# Tuning a minibinder against a Helotiales protein tyrosine phosphatase

The starting design is a 78-residue minibinder that lays a beta sheet and a long helix against a protein tyrosine phosphatase from Helotiales. Nothing here has been tested at the bench: the structures and all effects on binding are a model's predictions.

Target sequence: MSTEPISVLFVCLGNICRSTMAEGIFRSMVSQGPYASLISNVDSCGTFIPVSINDFKNFEYIFAMDSNNLEDLLSLKQRTEGKAKVMLFGEYAGGSSPEEVDDPYYGGNDGFKAAYEQCTRFSKNFLKSTFPDVEK

Starting binder: MRVETKSYETGPFRFELRIVLYDDDDDDDDYYELAIRLRYGDSDPPWKIVAIVKTEEEAERERSVLEEFFEFMVEVLQ

Here is the predicted structure of the unmutated complex.
């Protein structure tokens, strides 16, 4: 698997706490583990700085935080020839079905803790699945 | 126009909040724009708008949630 580093975009249409959280967690995990040279860019975006057509060309993965985000992204992707894999981040939940990350904006620390646990688990599973020869 | 910026830092991460009051004189069209960004190392990403609200009370509610979020993030990313 000697491929170029990949880039990842997290998208939350609405308030952006989920995508900002996912970006921070993912960057932290990548920088602290064996994946630093395998991830070239990590970014996030939301309602007022939305996903652009170029993002579908520039990112290998565009992760939606929930199904509504995913539906909007797939609609936009129909207008591009970009290579990005557009999918729920929660496809990497590790269980029998994908998970959605609920908006924690009004849920206080309990909401943030739930989203943090999810984003950590999804990030770990994604990196392990995508780079199986690196992780030990 | 008044601009306030506040940051929360841990290691290479800097979570930044910006609040802008657009108060062009003489009207009821004043509004507050709240934006955040996550900086990593020397990065300079664009600000990402979270909310546009009409009143100081609404802006303070949004600020409170965002600061609580940033406090959470700097704690867990230590």
């Amino acid at each position: 698997m000697s491929t170029e580093p990949i880039s990842v975009l997290f998208v939350c249409l609405g308030n952006i706490c989920r995508s900002t959280m996912a970006e921070g967690i993912f960057r932290s995990m990548v920088s602290q583990g064996p994946y630093a040279s395998l991830i070239s860019n990590v970014d996030s975006c939301g309602t007022f700085i939305p996903v652009s057509i170029n993002d579908f060309k520039n990112f290998e993965y565009i992760f939606a935080m929930d199904s509504n985000n995913l539906e909007d992204l797939l609609s936009l992707k129909q207008r591009t020839e970009g290579k990005a894999k557009v999918m729920l981040f929660g496809e990497y939940a590790g269980g029998s079905s994908p998970e959605e990350v609920d908006d924690p904006y009004y849920g206080g620390n309990d909401g943030f803790k739930a989203a943090y646990e999810q984003c950590t688990r999804f990030s770990k599973n994604f990196l392990k699945s995508t780079f199986p020869d690196v992780e030990k | 126009m008044r601009v306030e910026t506040k940051s929360y830092e841990t290691g290479p991460f800097r979570f930044e909040l910006r609040i802008v009051l657009y108060d062009d004189d003489d009207d009821d069209d004043d509004y507050y724009e709240l934006a955040i960004r996550l900086r990593y190392g020397d990065s300079d990403p664009p600000w990402k708008i979270v909310a546009i609200v009409k009143t100081e009370e609404e802006a303070e509610r949004e600020r409170s949630v965002l600061e609580e979020f940033f406090e959470f993030m700097v704690e867990v990313l230590q």

On the binder's sheet, F13, F15, I36, L38 and Y40 cover the target's surface from I16 to S28, and K48 forms a salt bridge with target D43. On the binder's helix, E62, V65 and L66 gather around the target's loop residue Y105. Further along, binder F69 rests against target C17, T20, M21 and F112, and binder F72 against target M21, F112, K113 and Y116.

Each round mutates the best design so far, called the reference, and is compared with it.

## Round 1: E62->D + V76->A

E62->D + V76->A comes out ahead of the starting design in the prediction. The shorter acid at helix position 62 keeps its hydrogen bond to target Y105 but stops packing against it. Near the helix's end, A76 still touches target Y116 and adds a backbone hydrogen bond to it, while binder M73 and L77 now reach that ring too. The small alanine may let the helix settle closer. Both mutations carry forward.

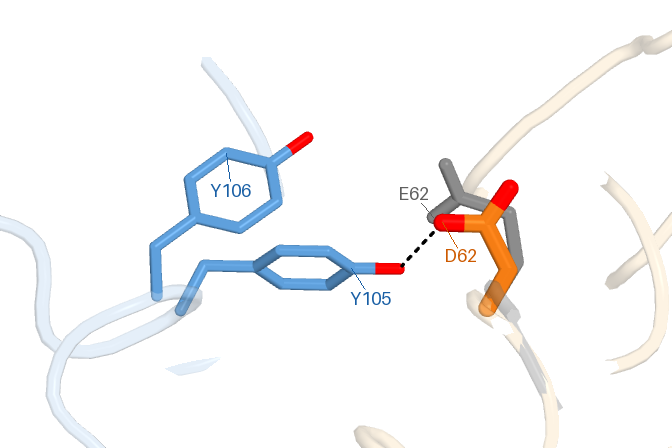
E62->D beside target Y105 and Y106, with the old side chain gray, the new one orange and target residues blue. The close-ups each come from a single predicted structure, whose polar contacts are dashed; the text counts only contacts that most of the models share.

## Round 2: D62->E + L77->D

With D62->E + L77->D, predicted binding is sharply reduced. E62 recovers its packing on target Y105. At the helix tip, L77 lay against target G24 and Y116, whereas aspartate only grazes target S28 and Y116. A short, charged side chain probably makes a poor cover for this patch. The reference stays.

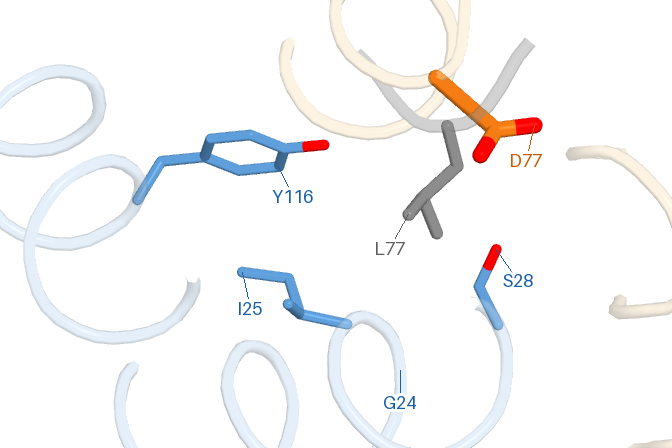
L77->D near target G24, I25, S28 and Y116.

## Round 3: L38->Y + F69->L

L38->Y + F69->L underperforms in silico and is dropped. On the third strand, L38 touched only target E23; tyrosine adds target T20, G24 and R27 and hydrogen bonds to the T20 backbone. However, binder F13 and F15 lose their contacts with those added residues, as if displaced. On the helix, the smaller L69 no longer reaches target C17.

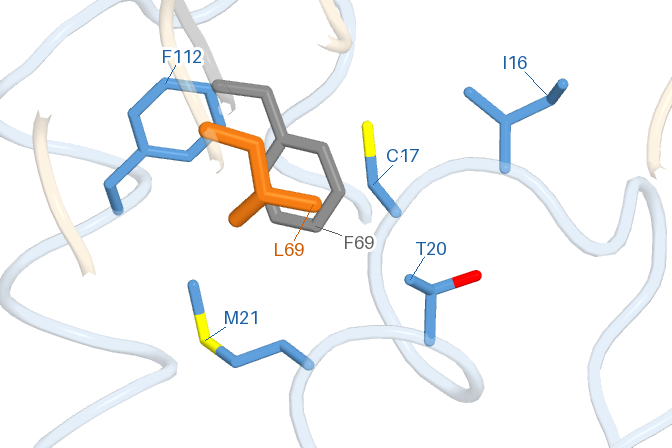
F69->L among target I16, C17, T20, M21 and F112.

## Round 4: F15->Y + L38->Y

The calculation disfavors F15->Y + L38->Y, so the reference stands. Y38 again spreads onto target G24 and R27, but second-strand Y15 only brushes target T20, where phenylalanine packed. Binder I36 also loses target T20, and binder K48 loses target I16 and the D43 salt bridge. The bulkier, more polar side chains may disturb how the sheet sits.

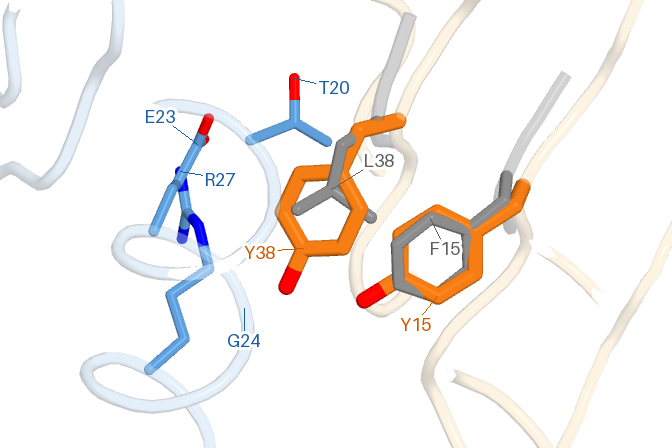
L38->Y and F15->Y facing target T20, E23, G24 and R27.

## Round 5: A51->I + F72->M

A51->I + F72->M is expected to be a much weaker binder. Fourth-strand position 51 gives up its faint touch on target F48. M72 keeps target F112 and Y116 but loses M21 and K113, suggesting that a slim, flexible chain cannot cover the same surface as a ring. Neither mutation is kept.

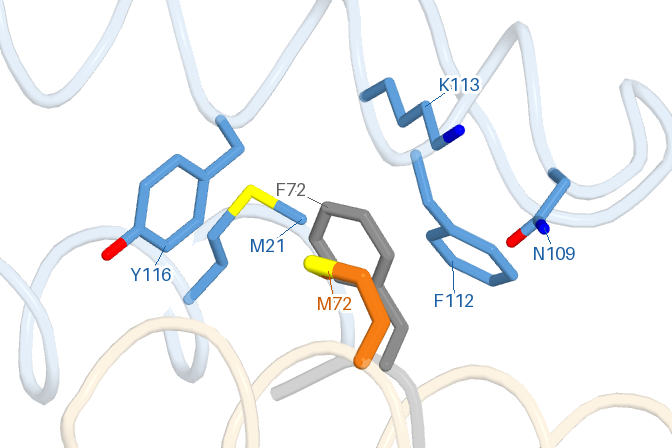
F72->M beside target M21, N109, F112, K113 and Y116.

## Round 6: M73->Y + L77->M

M73->Y + L77->M falls far behind in the prediction and is discarded. In the reference, these helix residues cover target M21, G24 and Y116. The model cannot place the variant reliably, so there are no new contacts to explain the result, though crowding by the rigid tyrosine is one possibility.

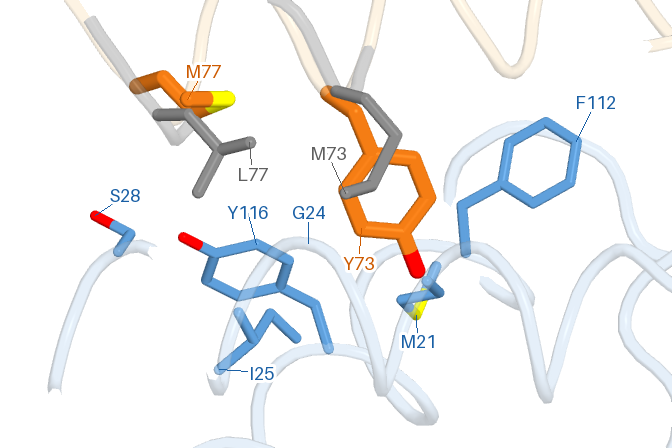
M73->Y and L77->M overlaid on the earlier design's pose, near target M21, G24 and Y116.

## Round 7: A51->K + V65->I

A51->K + V65->I outperforms the reference in silico. Where A51 barely reached target F48, the long lysine hydrogen bonds to target Y106. On the helix, I65 keeps valine's contact with target Y105 and, with one more carbon, packs against Y106 too. Binder L66 also regains target Y105. Engaging both loop tyrosines plausibly explains the gain, and this pair joins the reference.

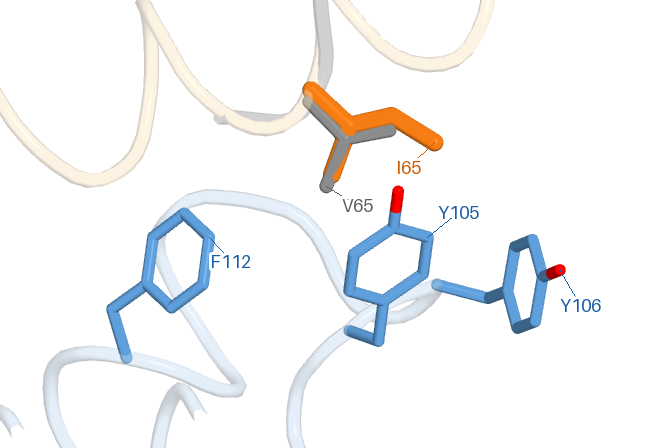
V65->I beside target Y105, Y106 and F112.

## Round 8: V3->T + T5->I

Predicted binding is essentially unchanged by V3->T + T5->I. These first-strand positions trade polar and nonpolar character, but neither has a lasting contact with the target before or after. The reference stays.

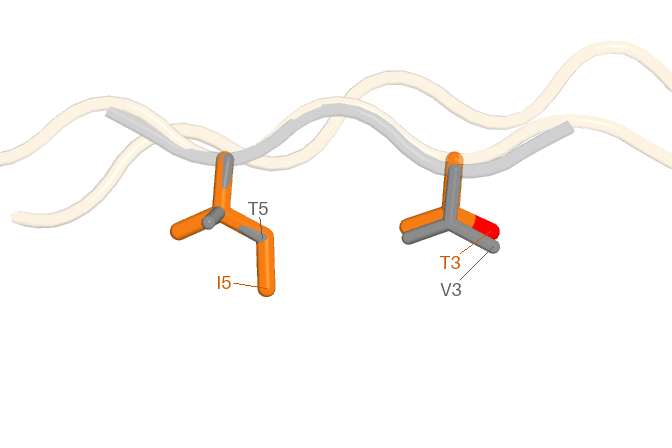
V3->T and T5->I, with no target residue close enough to draw.

## Round 9: E9->S + D30->P

E9->S + D30->P comes out about level and is not adopted. It removes an acid from the first strand and replaces another with a rigid proline in a loop. Old and new residues alike stay off the interface.

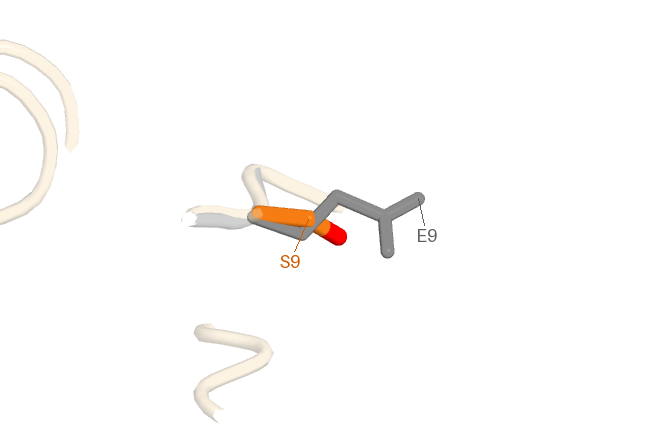
E9->S, with no target residue within drawing range.

## Round 10: T5->I + V20->T

The calculation is largely indifferent to T5->I + V20->T. Position 20, on the second strand, engages the target neither as valine nor as threonine, and position 5 again makes no stable contact. The reference is retained.

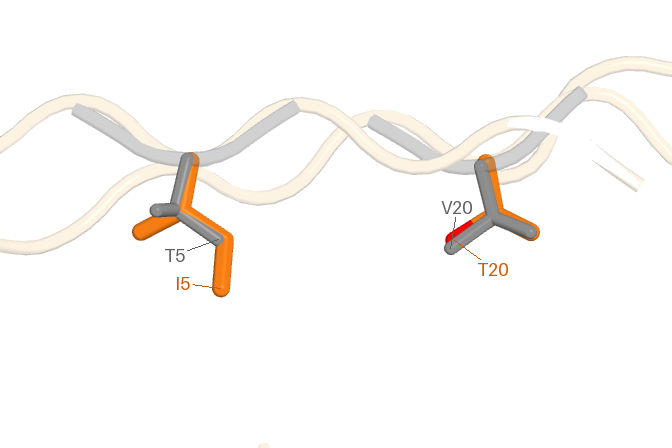
T5->I and V20->T, too far from the target for its residues to appear.

## Round 11: I65->V + F69->T

I65->V + F69->T is strongly disfavored by the calculation and set aside. V65 lets go of target Y106, and the small, polar T69 loses target T20 while keeping C17, M21 and F112. The hydrogen bonds from binder K51 and D62 to the target's loop tyrosines vanish as well. Shrinking both helix residues seems to loosen the hold on that loop.

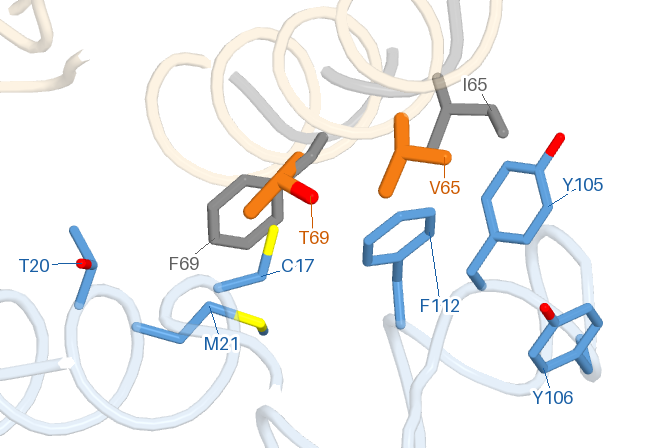
F69->T and I65->V with target C17, T20, M21, Y105, Y106 and F112.

## Round 12: F15->D + K48->N

F15->D + K48->N greatly reduces predicted binding. D15 loses the ring's packing against target T20. On the fourth strand, N48 still touches target I16 but lacks lysine's salt bridge to target D43 and hydrogen bonds to target S44, presumably because it is shorter and neutral. Binder M73 and L77 also slip off target Y116. Both mutations are dropped.

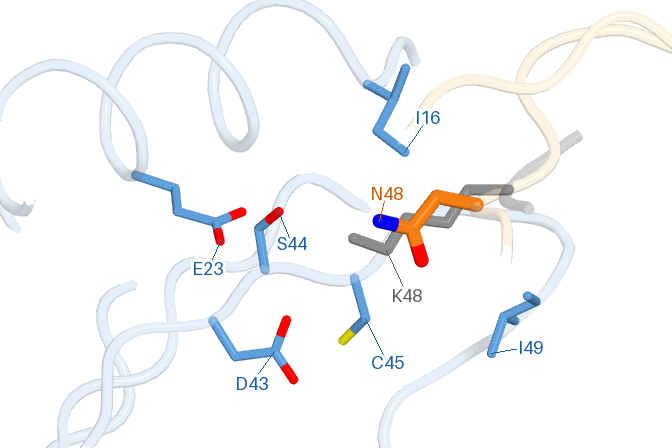
K48->N near target I16, E23, D43 and S44.

## Round 13: E68->V + F72->R

E68->V + F72->R underperforms badly in silico and is not kept. Both original helix residues lean on target F112, with binder F72 also covering target K113 and Y116. The variant's placement is too uncertain to read contacts from, but arginine may be ill suited to an aromatic patch beside a lysine.

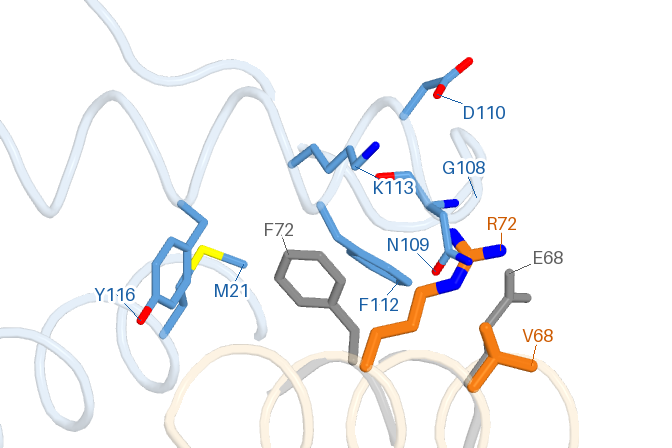
F72->R and E68->V superimposed on the earlier design's pose, near target F112, K113 and Y116.

## Round 14: D62->E + F69->Y

A far weaker binder is expected from D62->E + F69->Y. E62 adds packing on target Y105, and Y69 hydrogen bonds to target T20 and the backbone of target C17 and M21. Yet binder residues 69 and 15 stop packing against target T20, and binder V50 loses target I16. The new bonds may not repay the cost of squeezing a hydroxyl into this site. The reference stands.

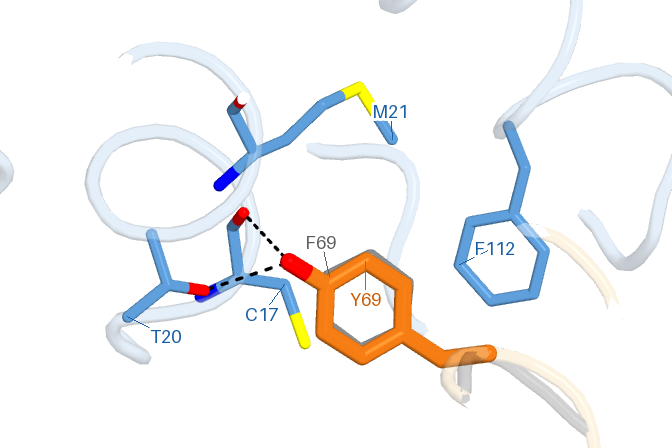
F69->Y among target C17, T20, M21 and F112.

## Round 15: F69->D + F72->W

F69->D + F72->W lands far behind in the prediction and is discarded. The two phenylalanines spanned the target's surface from C17 and M21 across to F112 and Y116, and no dependable arrangement emerges without them. A buried charge at 69, an oversized ring at 72, or both could be responsible.

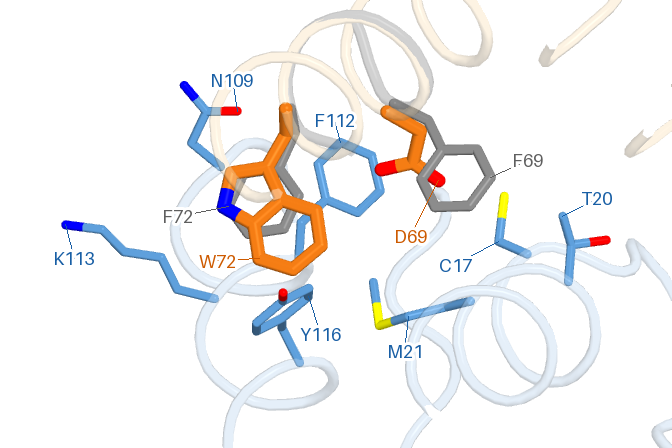
F72->W and F69->D laid onto the earlier design's pose, near target C17, M21, F112 and Y116.

## Round 16: D62->Y + I65->R

The calculation heavily disfavors D62->Y + I65->R. Y62 loses aspartate's hydrogen bond to target Y105 and finds no replacement. R65 touches that tyrosine and bonds to its backbone but gives up target Y106. Binder V50, K51 and L66 also lose their contacts with the loop, suggesting that the larger side chains disrupt its fit. Neither is kept.

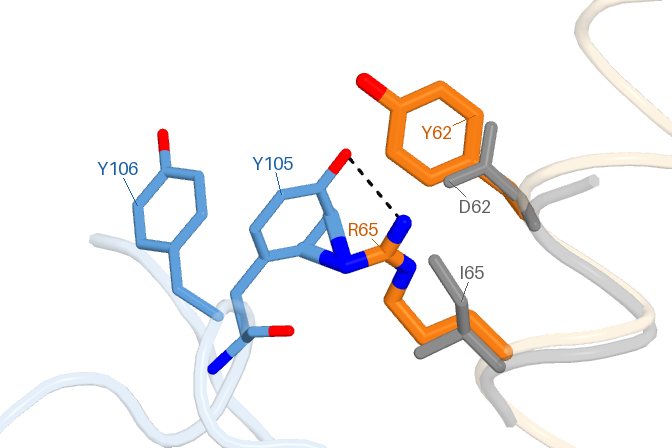
I65->R and D62->Y beside target Y105 and Y106.

## Round 17: F13->L + I49->V

F13->L + I49->V leaves predicted binding about the same. On the second strand, L13 retains target G24 and R27 but not S28. On the fourth, V49 touches target F48, where the reference's isoleucine had no lasting contact. Binder L77 loses target G24. These modest changes may offset each other, and the reference stays.

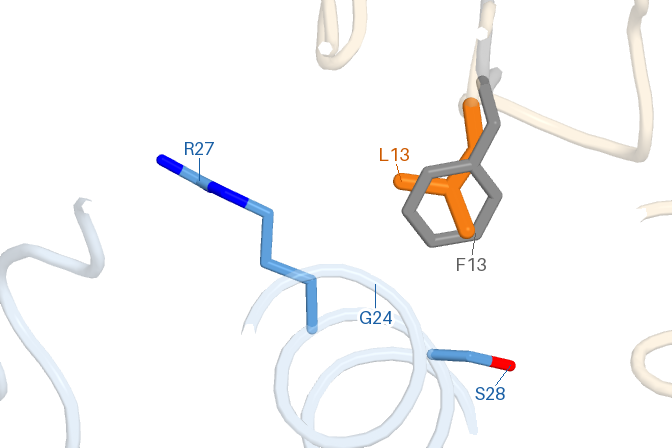
F13->L facing target G24, R27 and S28.

## Round 18: E68->Y + F69->I

With E68->Y + F69->I, predicted binding drops steeply. Y68 keeps target F112 and adds N109, but I69 holds only target F112, abandoning C17, T20 and M21. The short, branched isoleucine probably cannot bridge the two target helices as phenylalanine does. The pair is dropped.

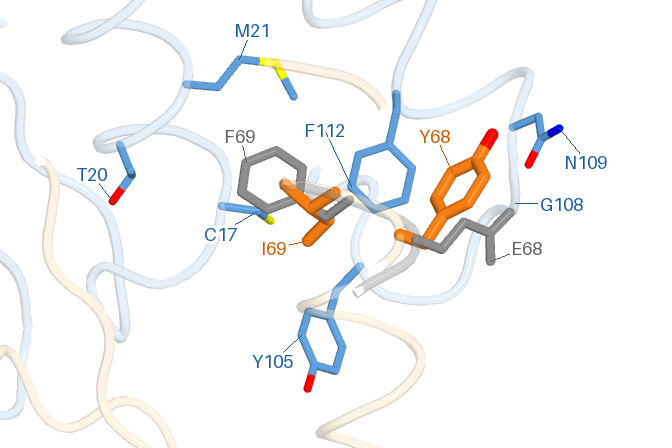
F69->I and E68->Y near target C17, T20, M21, N109 and F112.

## Round 19: V50->I + F72->W

V50->I + F72->W underperforms by a wide margin in silico and is not adopted. Fourth-strand I50 keeps target I16 but loses Y105, and binder K48 comes off target I16. W72 retains all of phenylalanine's partners and adds target N109. The contacts alone do not explain so large a loss, though the extra bulk may strain the fit.

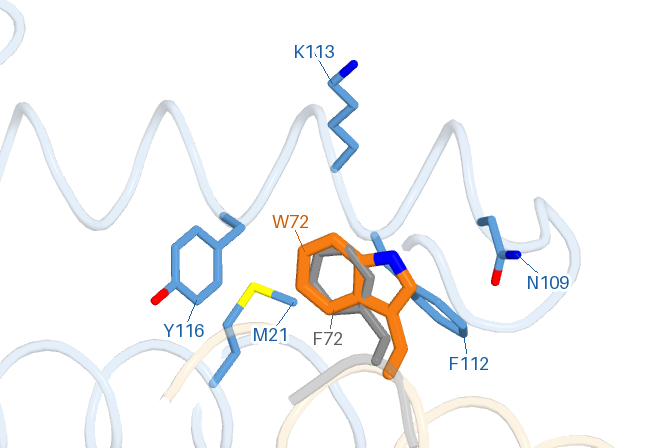
F72->W beside target M21, N109, F112, K113 and Y116.

## The final design

The best design is the reference from round 7, carrying A51->K + E62->D + V65->I + V76->A. It is expected to be a stronger binder than the start, and its interface is modelled with confidence.

Final binder: MRVETKSYETGPFRFELRIVLYDDDDDDDDYYELAIRLRYGDSDPPWKIVKIVKTEEEAERDRSILEEFFEFMVEALQ

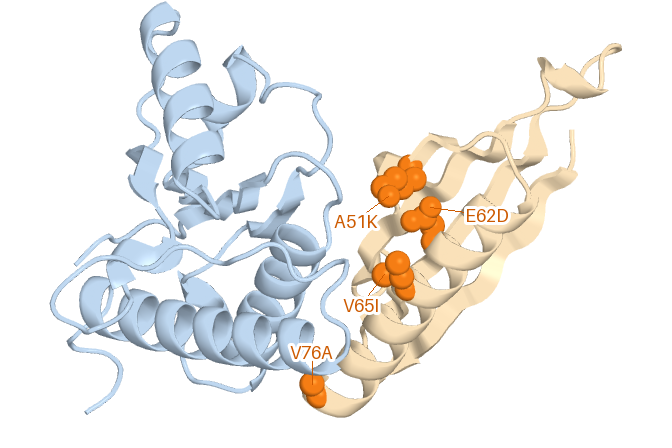
The whole final complex, with the target pale blue, the binder pale orange and side chains that differ from the start as orange spheres.

## What this target wants

Because mutations come in pairs, the preference at any single position is an inference. At the center, the predictions favor phenylalanine at binder positions 69 and 72, covering target C17, T20, M21, F112, K113 and Y116. Every variant that replaces either ring falls behind, even with another aromatic.

Around the target's Y105 and Y106, they favor a short acid at binder position 62, a long hydrogen-bond donor at 51, and compact hydrophobics such as V50, I65 and L66. Near target Y116, they favor a small residue at binder position 76, flanked by nonpolar M73 and L77. On the sheet, the preferred designs keep F15 against target T20 and K48 paired with target D43 and S44.

The calculations tolerate conservative changes at binder positions 13 and 49, along with the changes tried away from the interface. They argue against charges at binder positions 15, 69, 72 and 77, tyrosine at 38, and bulky replacements at 62 and 65, even when a new side chain makes extra contacts of its own.